The target is a bacterial DUF6900 domain-containing protein, and the sequence shown may be just one domain of it.

Target sequence: MTPRKPRTTKPARAPEATLERIASETLNIETLKTRNSDSLDFHDVPVWRLKEALEAAYQAGLSAASNPRSK

Starting binder, a 94-residue minibinder: SPSPLTYRVVGKDPNGNLVVLKIELEVSKISEEALRELIERAREFVKNNPFMARDVVFEAKSFARKIAREVSPELAEIMKRLTAEHLEPLEAQQ

Structure prediction before any mutation:
């Protein structure tokens, strides 16, 4: 009855807004944009926050694969 | 004018709500008095959010390194001392 939709393996880029939110909420990094200053571009990150950010990004990727954008 | 230096600490409380302390200081206004006020606000933040103590201390040490790069080694030493005297014990007293 429901035909199987072929799976297309196209690499998706993470939405910038998702990456910015994860960075600000877990890594204490307000933006991922390059600002051409060491004081603005270099950040200390403790390993427990790095792990949290990586887990959040992984989960966001799983959610995006389950609910692909219609556009 | 130079970009302000930011002391920012973020985490989640036990209910999953975001808790944030953010203090921006213009480089020209960084003084021992301003650092003591920042430390007091950080202490109050830990009082209200004890689970944040480790992150508050980490970010205070990181802020001292920013001061060393952008302001002066003398004020960076003051920040390190205030952190050791007033914030690090809170991490141990959980």

The site comprises two stretches of the target. One runs from helical Ser24, Glu25, Thr26 and Leu27 into a loop bearing Asn28 and Glu30. The other runs from loop residues Asp44, Val45 and Pro46 to helical Trp48 and Arg49. The binder meets them mainly with its first strand and second helix.

Every structure and every change in binding described here comes from computation, not experiment. Each step makes substitutions in the template, the best binder so far, and is compared with it.

## Step 1: Positions 4 and 10

What happens when the binder's first strand takes Pro4 to Tyr and Val10 to Lys? Pro4 has no steady target contact, while Val10 packs on the target's Glu25 and Asn28 and makes a backbone hydrogen bond to Arg49.

The pair is predicted to improve binding and enters the template. Lys10 keeps the backbone bond and the Asn28 packing, hydrogen-bonds to the target's Ser24 and forms a salt bridge with Glu30. Its long, positive side chain plausibly suits this polar, acidic patch, though Tyr4, still without steady contact, may contribute.

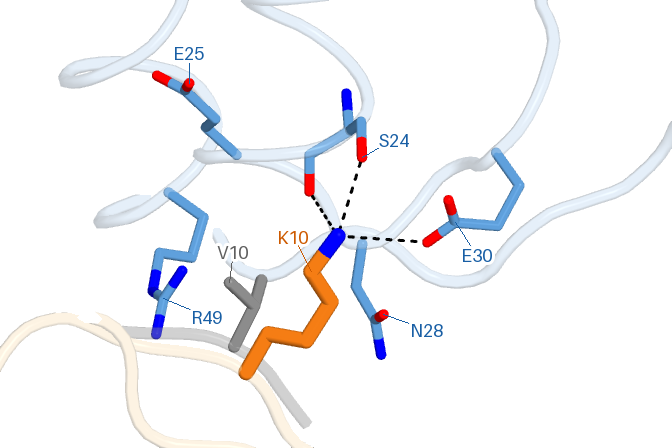
Val10 to Lys beside the target's Ser24, Glu25, Asn28, Glu30 and Arg49, with the old side chain gray, the new one orange and target residues blue. Dashes in these pictures mark polar contacts in a single prediction; the text goes by what most predictions agree on, which may be fewer bonds.

## Step 2: Positions 10, 54 and 58

How does the binder fare with Lys10 to Thr, Arg54 to Phe and Phe58 to Val? Lys10 bonds to the target's Ser24 and Glu30. On the binder's second helix, Arg54 packs on the target's Trp48, and Phe58 on Asp44, Val45, Pro46 and Trp48.

The modelled interaction gets much weaker, and no reliable pose emerges. Shorter side chains at 10 and 58 may fall short of their partners, but the causes cannot be separated.

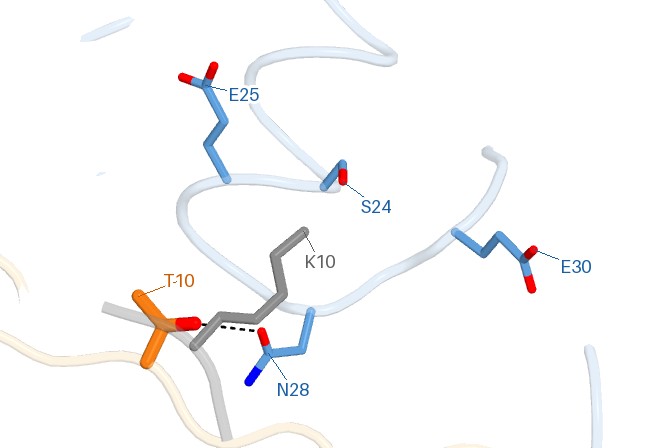
Lys10 to Thr, with the target's Ser24, Glu25, Asn28 and Glu30.

## Step 3: Positions 2, 54 and 65

What follows from Pro2 to Lys, Arg54 to Glu and Arg65 to Tyr? The binder's loop residue Pro2 grazes the target's Ser39, Arg54 rests on Trp48, and helical Arg65 forms a salt bridge with Asp44.

This variant is predicted to bind far worse and cannot be placed with confidence. Losing both arginines may matter, since the target's site is rich in acidic residues.

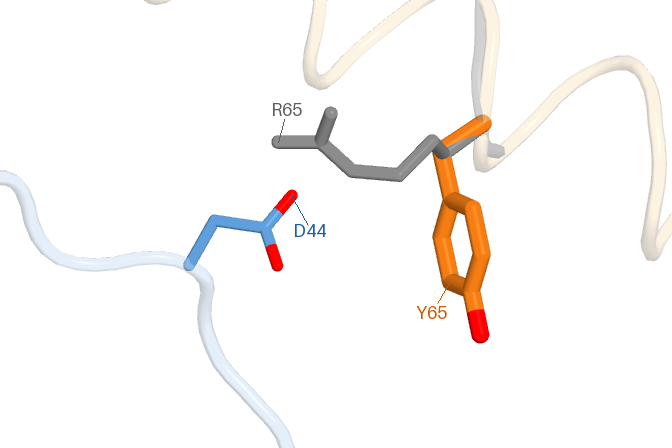
Arg65 to Tyr, overlaid on the template's pose beside the target's Asp44.

## Step 4: Positions 3, 7 and 59

What do Ser3 to Lys, Tyr7 to Phe and Glu59 to Trp do? The binder's Ser3, in a loop, and Tyr7, in the first strand, make no steady contact. Glu59, on the second helix, only brushes the target's Asn28.

The set is expected to enhance affinity and is carried forward. Trp59 packs on the target's Leu27, Asn28, Asp44 and Pro46, although the binder's Lys10 stops packing on Asn28. Lys3 and Phe7 gain no steady contact, so a broad ring spanning both stretches is the likeliest explanation, though it is not isolated here.

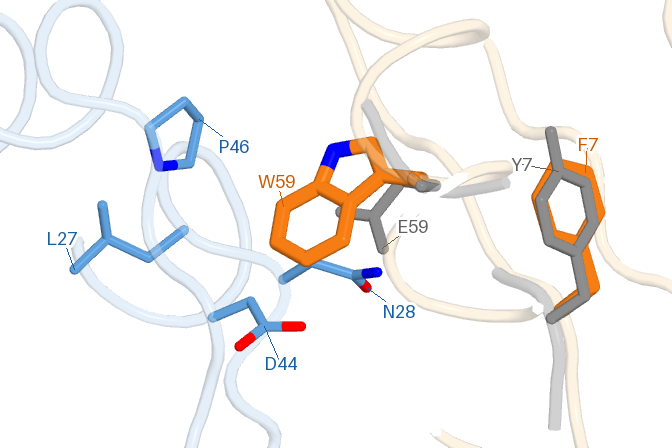
Glu59 to Trp and Tyr7 to Phe, with the target's Leu27, Asn28, Asp44 and Pro46.

## Step 5: Position 8

What is the effect of Arg8 to Thr alone? This binder strand residue makes a backbone hydrogen bond to the target's Asn28, packs on Asn28 and Glu30, and forms a salt bridge with Glu30.

The substitution is favored by the calculation and joins the template. Thr8 keeps only the backbone bond, so the contacts do not explain the gain. Threonine's preference for strands may help hold that backbone in place.

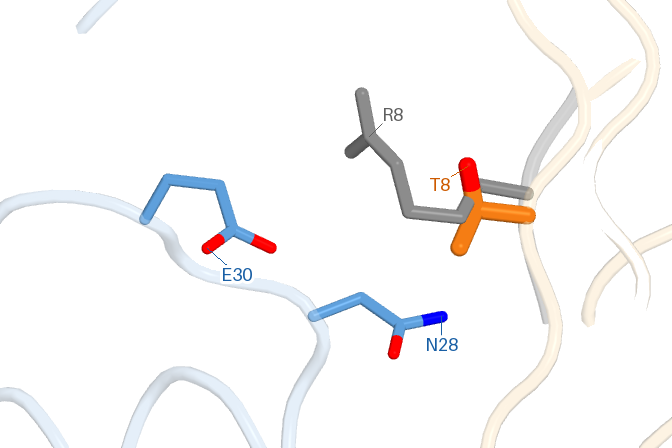
Arg8 to Thr, with the target's Asn28 and Glu30.

## Step 6: Positions 10 and 58

How do Lys10 to Val and Phe58 to Met compare with the template? Lys10 reaches the target's Ser24 and Glu30, and Phe58 covers Asp44 through Pro46 as well as Trp48.

Together they are predicted to impair binding severely. Val10 packs on the target's Glu25 and keeps the backbone bond to Arg49, but loses Ser24 and Glu30. Met58 touches only Pro46 and Trp48. Either loss could be responsible.

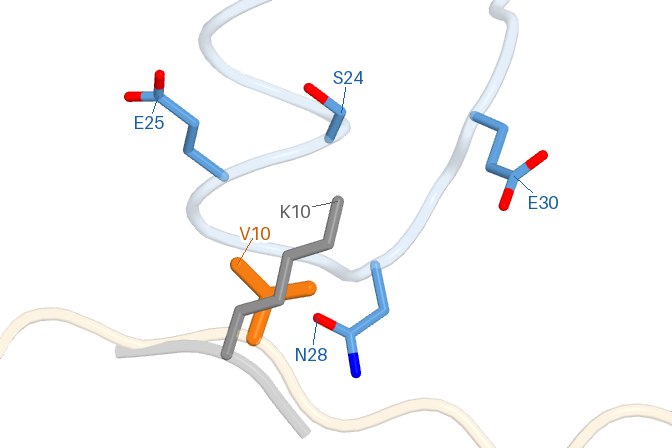
Lys10 to Val, with the target's Ser24, Glu25, Asn28 and Glu30.

## Step 7: Positions 12, 55 and 59

What comes of Lys12 to Phe, Asp55 to Ser and Trp59 to Phe? The binder's strand residue Lys12 forms a salt bridge with the target's Glu25. Helical Asp55 hydrogen-bonds to Trp48 and pairs with Arg49, while Trp59 now packs on Leu27, Asn28, Pro46 and Arg49.

The calculation strongly disfavors this combination. Phe12 merely packs on the target's Glu25, Ser55 only hydrogen-bonds to Arg49, and Phe59 retains just Asn28 and Pro46. Lost charge pairing and a smaller ring may both contribute.

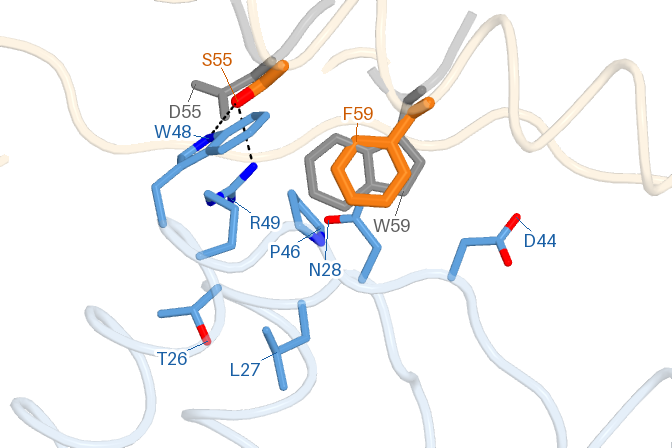
Trp59 to Phe and Asp55 to Ser, with target residues including Leu27, Asn28, Pro46, Trp48 and Arg49.

## Step 8: Position 65

What does Arg65 to Ser do by itself? The binder's arginine forms a salt bridge with the target's Asp44.

The modelled interaction gets weaker. Ser65 makes no steady contact, probably because it lacks both the length and the charge to engage the aspartate.

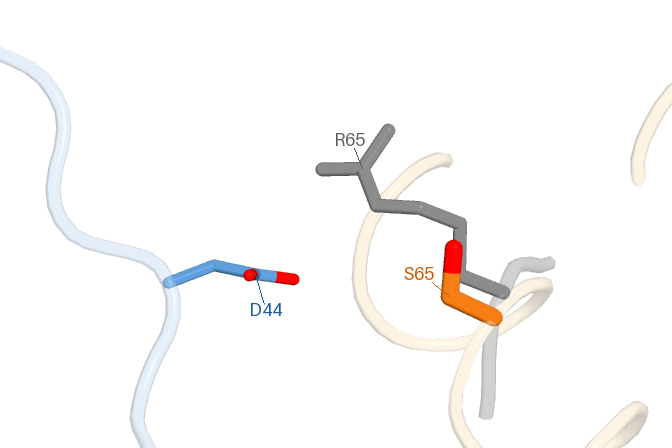
Arg65 to Ser, with the target's Asp44.

## Step 9: Positions 54, 55 and 58

How does the second helix respond to Arg54 to Gln, Asp55 to Asn and Phe58 to Tyr? All three binder residues touch the target's Trp48. Asp55 also pairs with Arg49, and Phe58 covers the neighboring loop.

These substitutions are expected to reduce affinity sharply, and the pose is uncertain. Although the sizes change little, they remove charges and add a hydroxyl to a packing ring, any of which might disturb the patch.

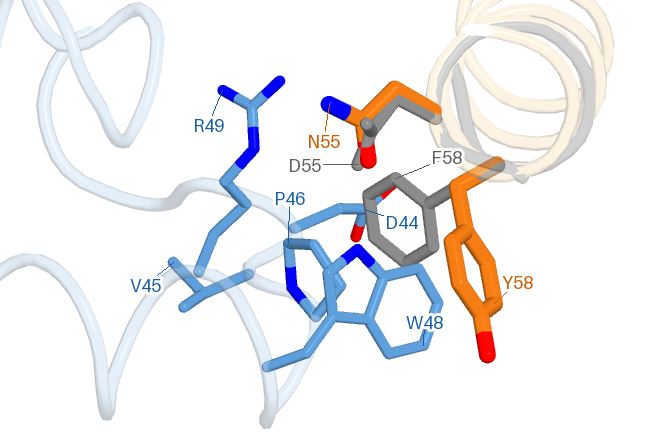
Phe58 to Tyr and Asp55 to Asn, overlaid on the template's pose beside the target's Asp44, Val45, Pro46, Trp48 and Arg49.

## Step 10: Position 58

What about Phe58 to Met alone? The binder's ring lies against the target's Asp44, Val45, Pro46 and Trp48.

The variant is predicted to bind much worse. Met58 loses the target's Asp44 and Val45, and the binder's Trp59 no longer packs on Arg49. Hydrophobicity seems insufficient without a broad, rigid face. This substitution alone could account for the large drop in step 6.

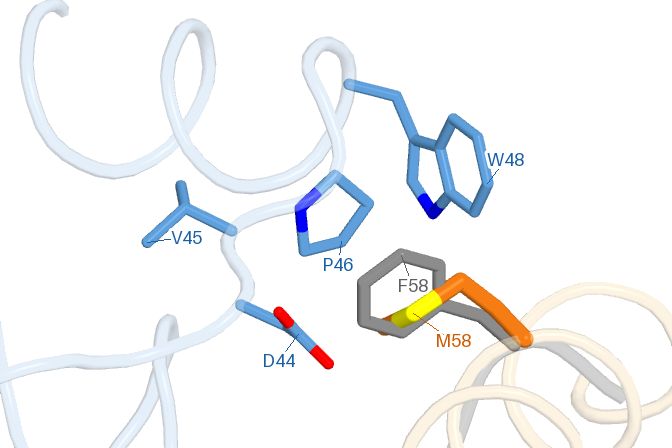
Phe58 to Met, with the target's Asp44, Val45, Pro46 and Trp48.

## Step 11: Position 59

What results from Trp59 to Asn? The binder's tryptophan packs on the target's Leu27, Asn28, Pro46 and Arg49.

The modelled interaction becomes far weaker. Asn59 has no steady contact, though the binder's Lys10 regains its packing on the target's Asn28. A small polar side chain apparently cannot fill this space, which supports a role for tryptophan in step 4.

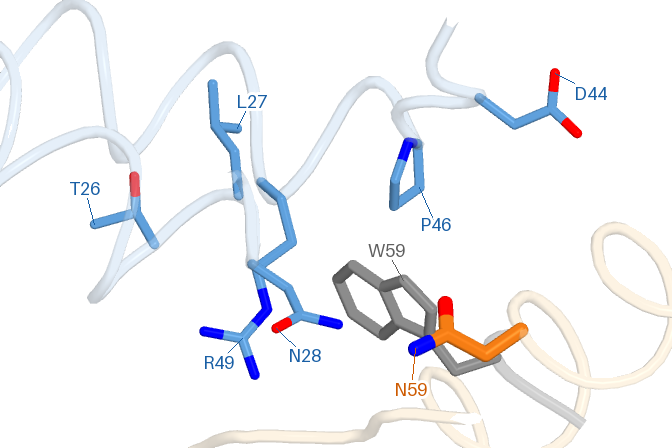
Trp59 to Asn, with target residues including Leu27, Asn28, Pro46 and Arg49.

## Step 12: Positions 58 and 59

What if the binder takes Phe58 to Leu and Trp59 to Leu? Both rings touch the target's Pro46, with Phe58 extending toward Trp48 and Trp59 toward Leu27.

The pair is heavily disfavored by the calculation, with no dependable pose. Leucines are hydrophobic but probably offer too little flat surface to replace the rings.

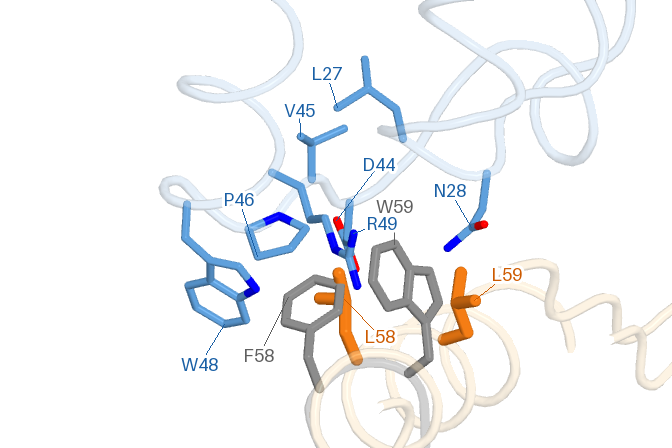
Trp59 to Leu and Phe58 to Leu, with target residues including Leu27, Val45, Pro46 and Trp48.

## Step 13: Positions 8, 43 and 59

Where do Thr8 to Arg, Arg43 to Lys and Trp59 to Glu lead? Thr8 makes a backbone bond to the target's Asn28, and Trp59 spans both stretches of the site. Arg43, on the binder's first helix, has no steady contact.

The set is predicted to impair binding greatly. Arg8 regains its packing and its salt bridge with the target's Glu30, while the binder's Lys10 loses its own bridge there. Neither Lys43 nor Glu59 makes steady contact. Given step 11, the missing tryptophan is the likeliest cause.

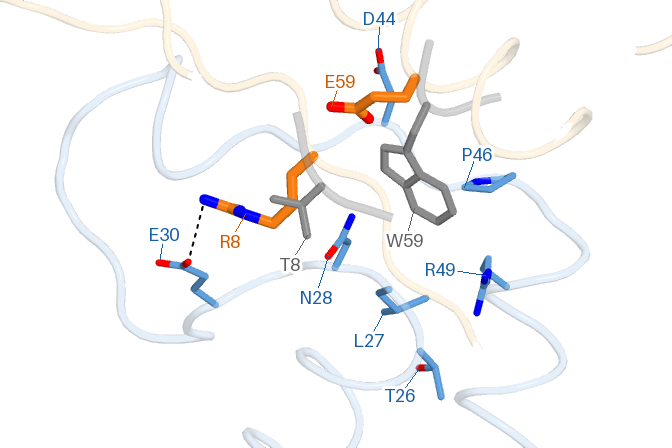
Trp59 to Glu and Thr8 to Arg, with target residues including Leu27, Asn28, Glu30 and Pro46.

## Step 14: Positions 10 and 58

What happens with Lys10 to Arg and Phe58 to Pro? Lys10 bonds to the target's Ser24, Glu30 and Arg49, and Phe58 packs on the loop and Trp48.

Affinity is expected to fall steeply, and the binder's placement is unclear. Proline removes the ring and may distort the helix, so little can be concluded about arginine at 10.

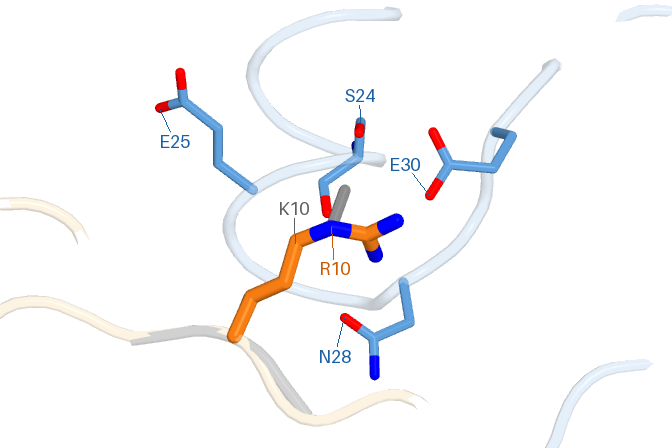
Lys10 to Arg, overlaid on the template's pose beside the target's Ser24, Glu25, Asn28 and Glu30.

## Step 15: Positions 52 and 54

How do Met52 to Ser and Arg54 to Leu affect the second helix? The binder's Met52 skims the target's Arg49, and Arg54 packs on Trp48.

This design is predicted to bind far worse. Leu54 still packs on the target's Trp48, Ser52 has no steady contact, and the binder's Trp59 loses Arg49. These modest shifts hardly explain the drop. Arginine may offer the tryptophan ring a cation–π attraction that leucine cannot.

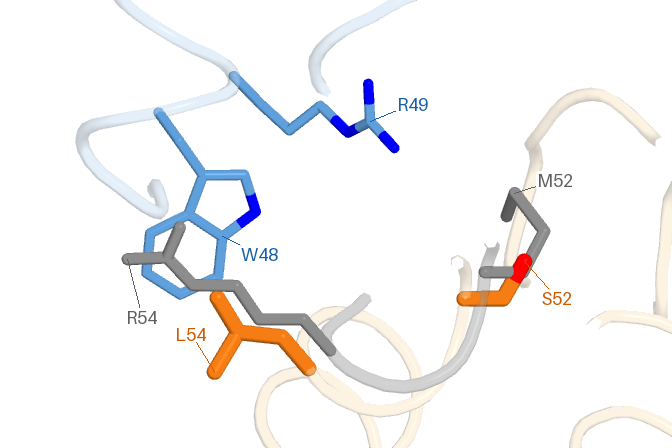
Arg54 to Leu and Met52 to Ser, with the target's Trp48 and Arg49.

## Step 16: Positions 55, 59 and 65

What do Asp55 to Glu, Trp59 to Arg and Arg65 to Lys bring? Asp55 engages the target's Trp48 and Arg49, Trp59 packs between the two stretches, and Arg65 pairs with Asp44.

The modelled interaction gets much weaker. Glu55 and Lys65 preserve their predecessors' contacts. Arg59 hydrogen-bonds to the backbone of the target's Leu27 and Asp44 but packs only on Asn28, and the binder's Lys10 loses its bonds to Ser24. The new hydrogen bonds probably cannot make up for the ring's packing.

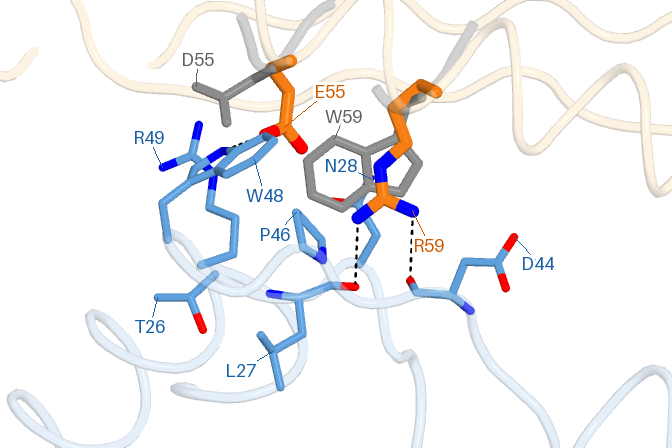
Trp59 to Arg and Asp55 to Glu, with target residues including Leu27, Asn28, Asp44, Trp48 and Arg49.

## The resulting design

The best design is the template from step 5, carrying Ser3 to Lys, Pro4 to Tyr, Tyr7 to Phe, Arg8 to Thr, Val10 to Lys and Glu59 to Trp. It is predicted to bind far better than the start, with a confidently modelled interface.

Final sequence: SPKYLTFTVKGKDPNGNLVVLKIELEVSKISEEALRELIERAREFVKNNPFMARDVVFWAKSFARKIAREVSPELAEIMKRLTAEHLEPLEAQQ

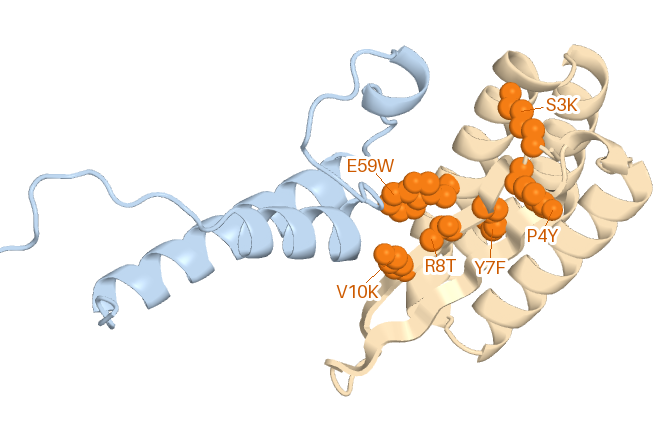
The final complex, with the target pale blue, the binder pale orange and side chains that differ from the start as orange spheres.

## What this target wants

The predictions favor adjacent aromatic rings on the binder's second helix: Phe58 over the target's Asp44 to Pro46 loop and Trp48, and Trp59 reaching across to Leu27 and Asn28. Around them, they favor the binder's Arg65 paired with the target's Asp44. The best design also keeps Arg54 against the target's Trp48, Asp55 against Arg49 and Ser62 bonded to Asp44, though none is tested alone.

On the binder's first strand, the calculations prefer threonine to arginine at 8, with its backbone bonded to the target's Asn28. They also appear to favor lysines at 10 and 12, facing the target's Glu30 and Glu25, on evidence from combined substitutions.

The predictions argue against smaller or nonaromatic side chains at 58 and 59 and, less firmly, against stripping the charges around them.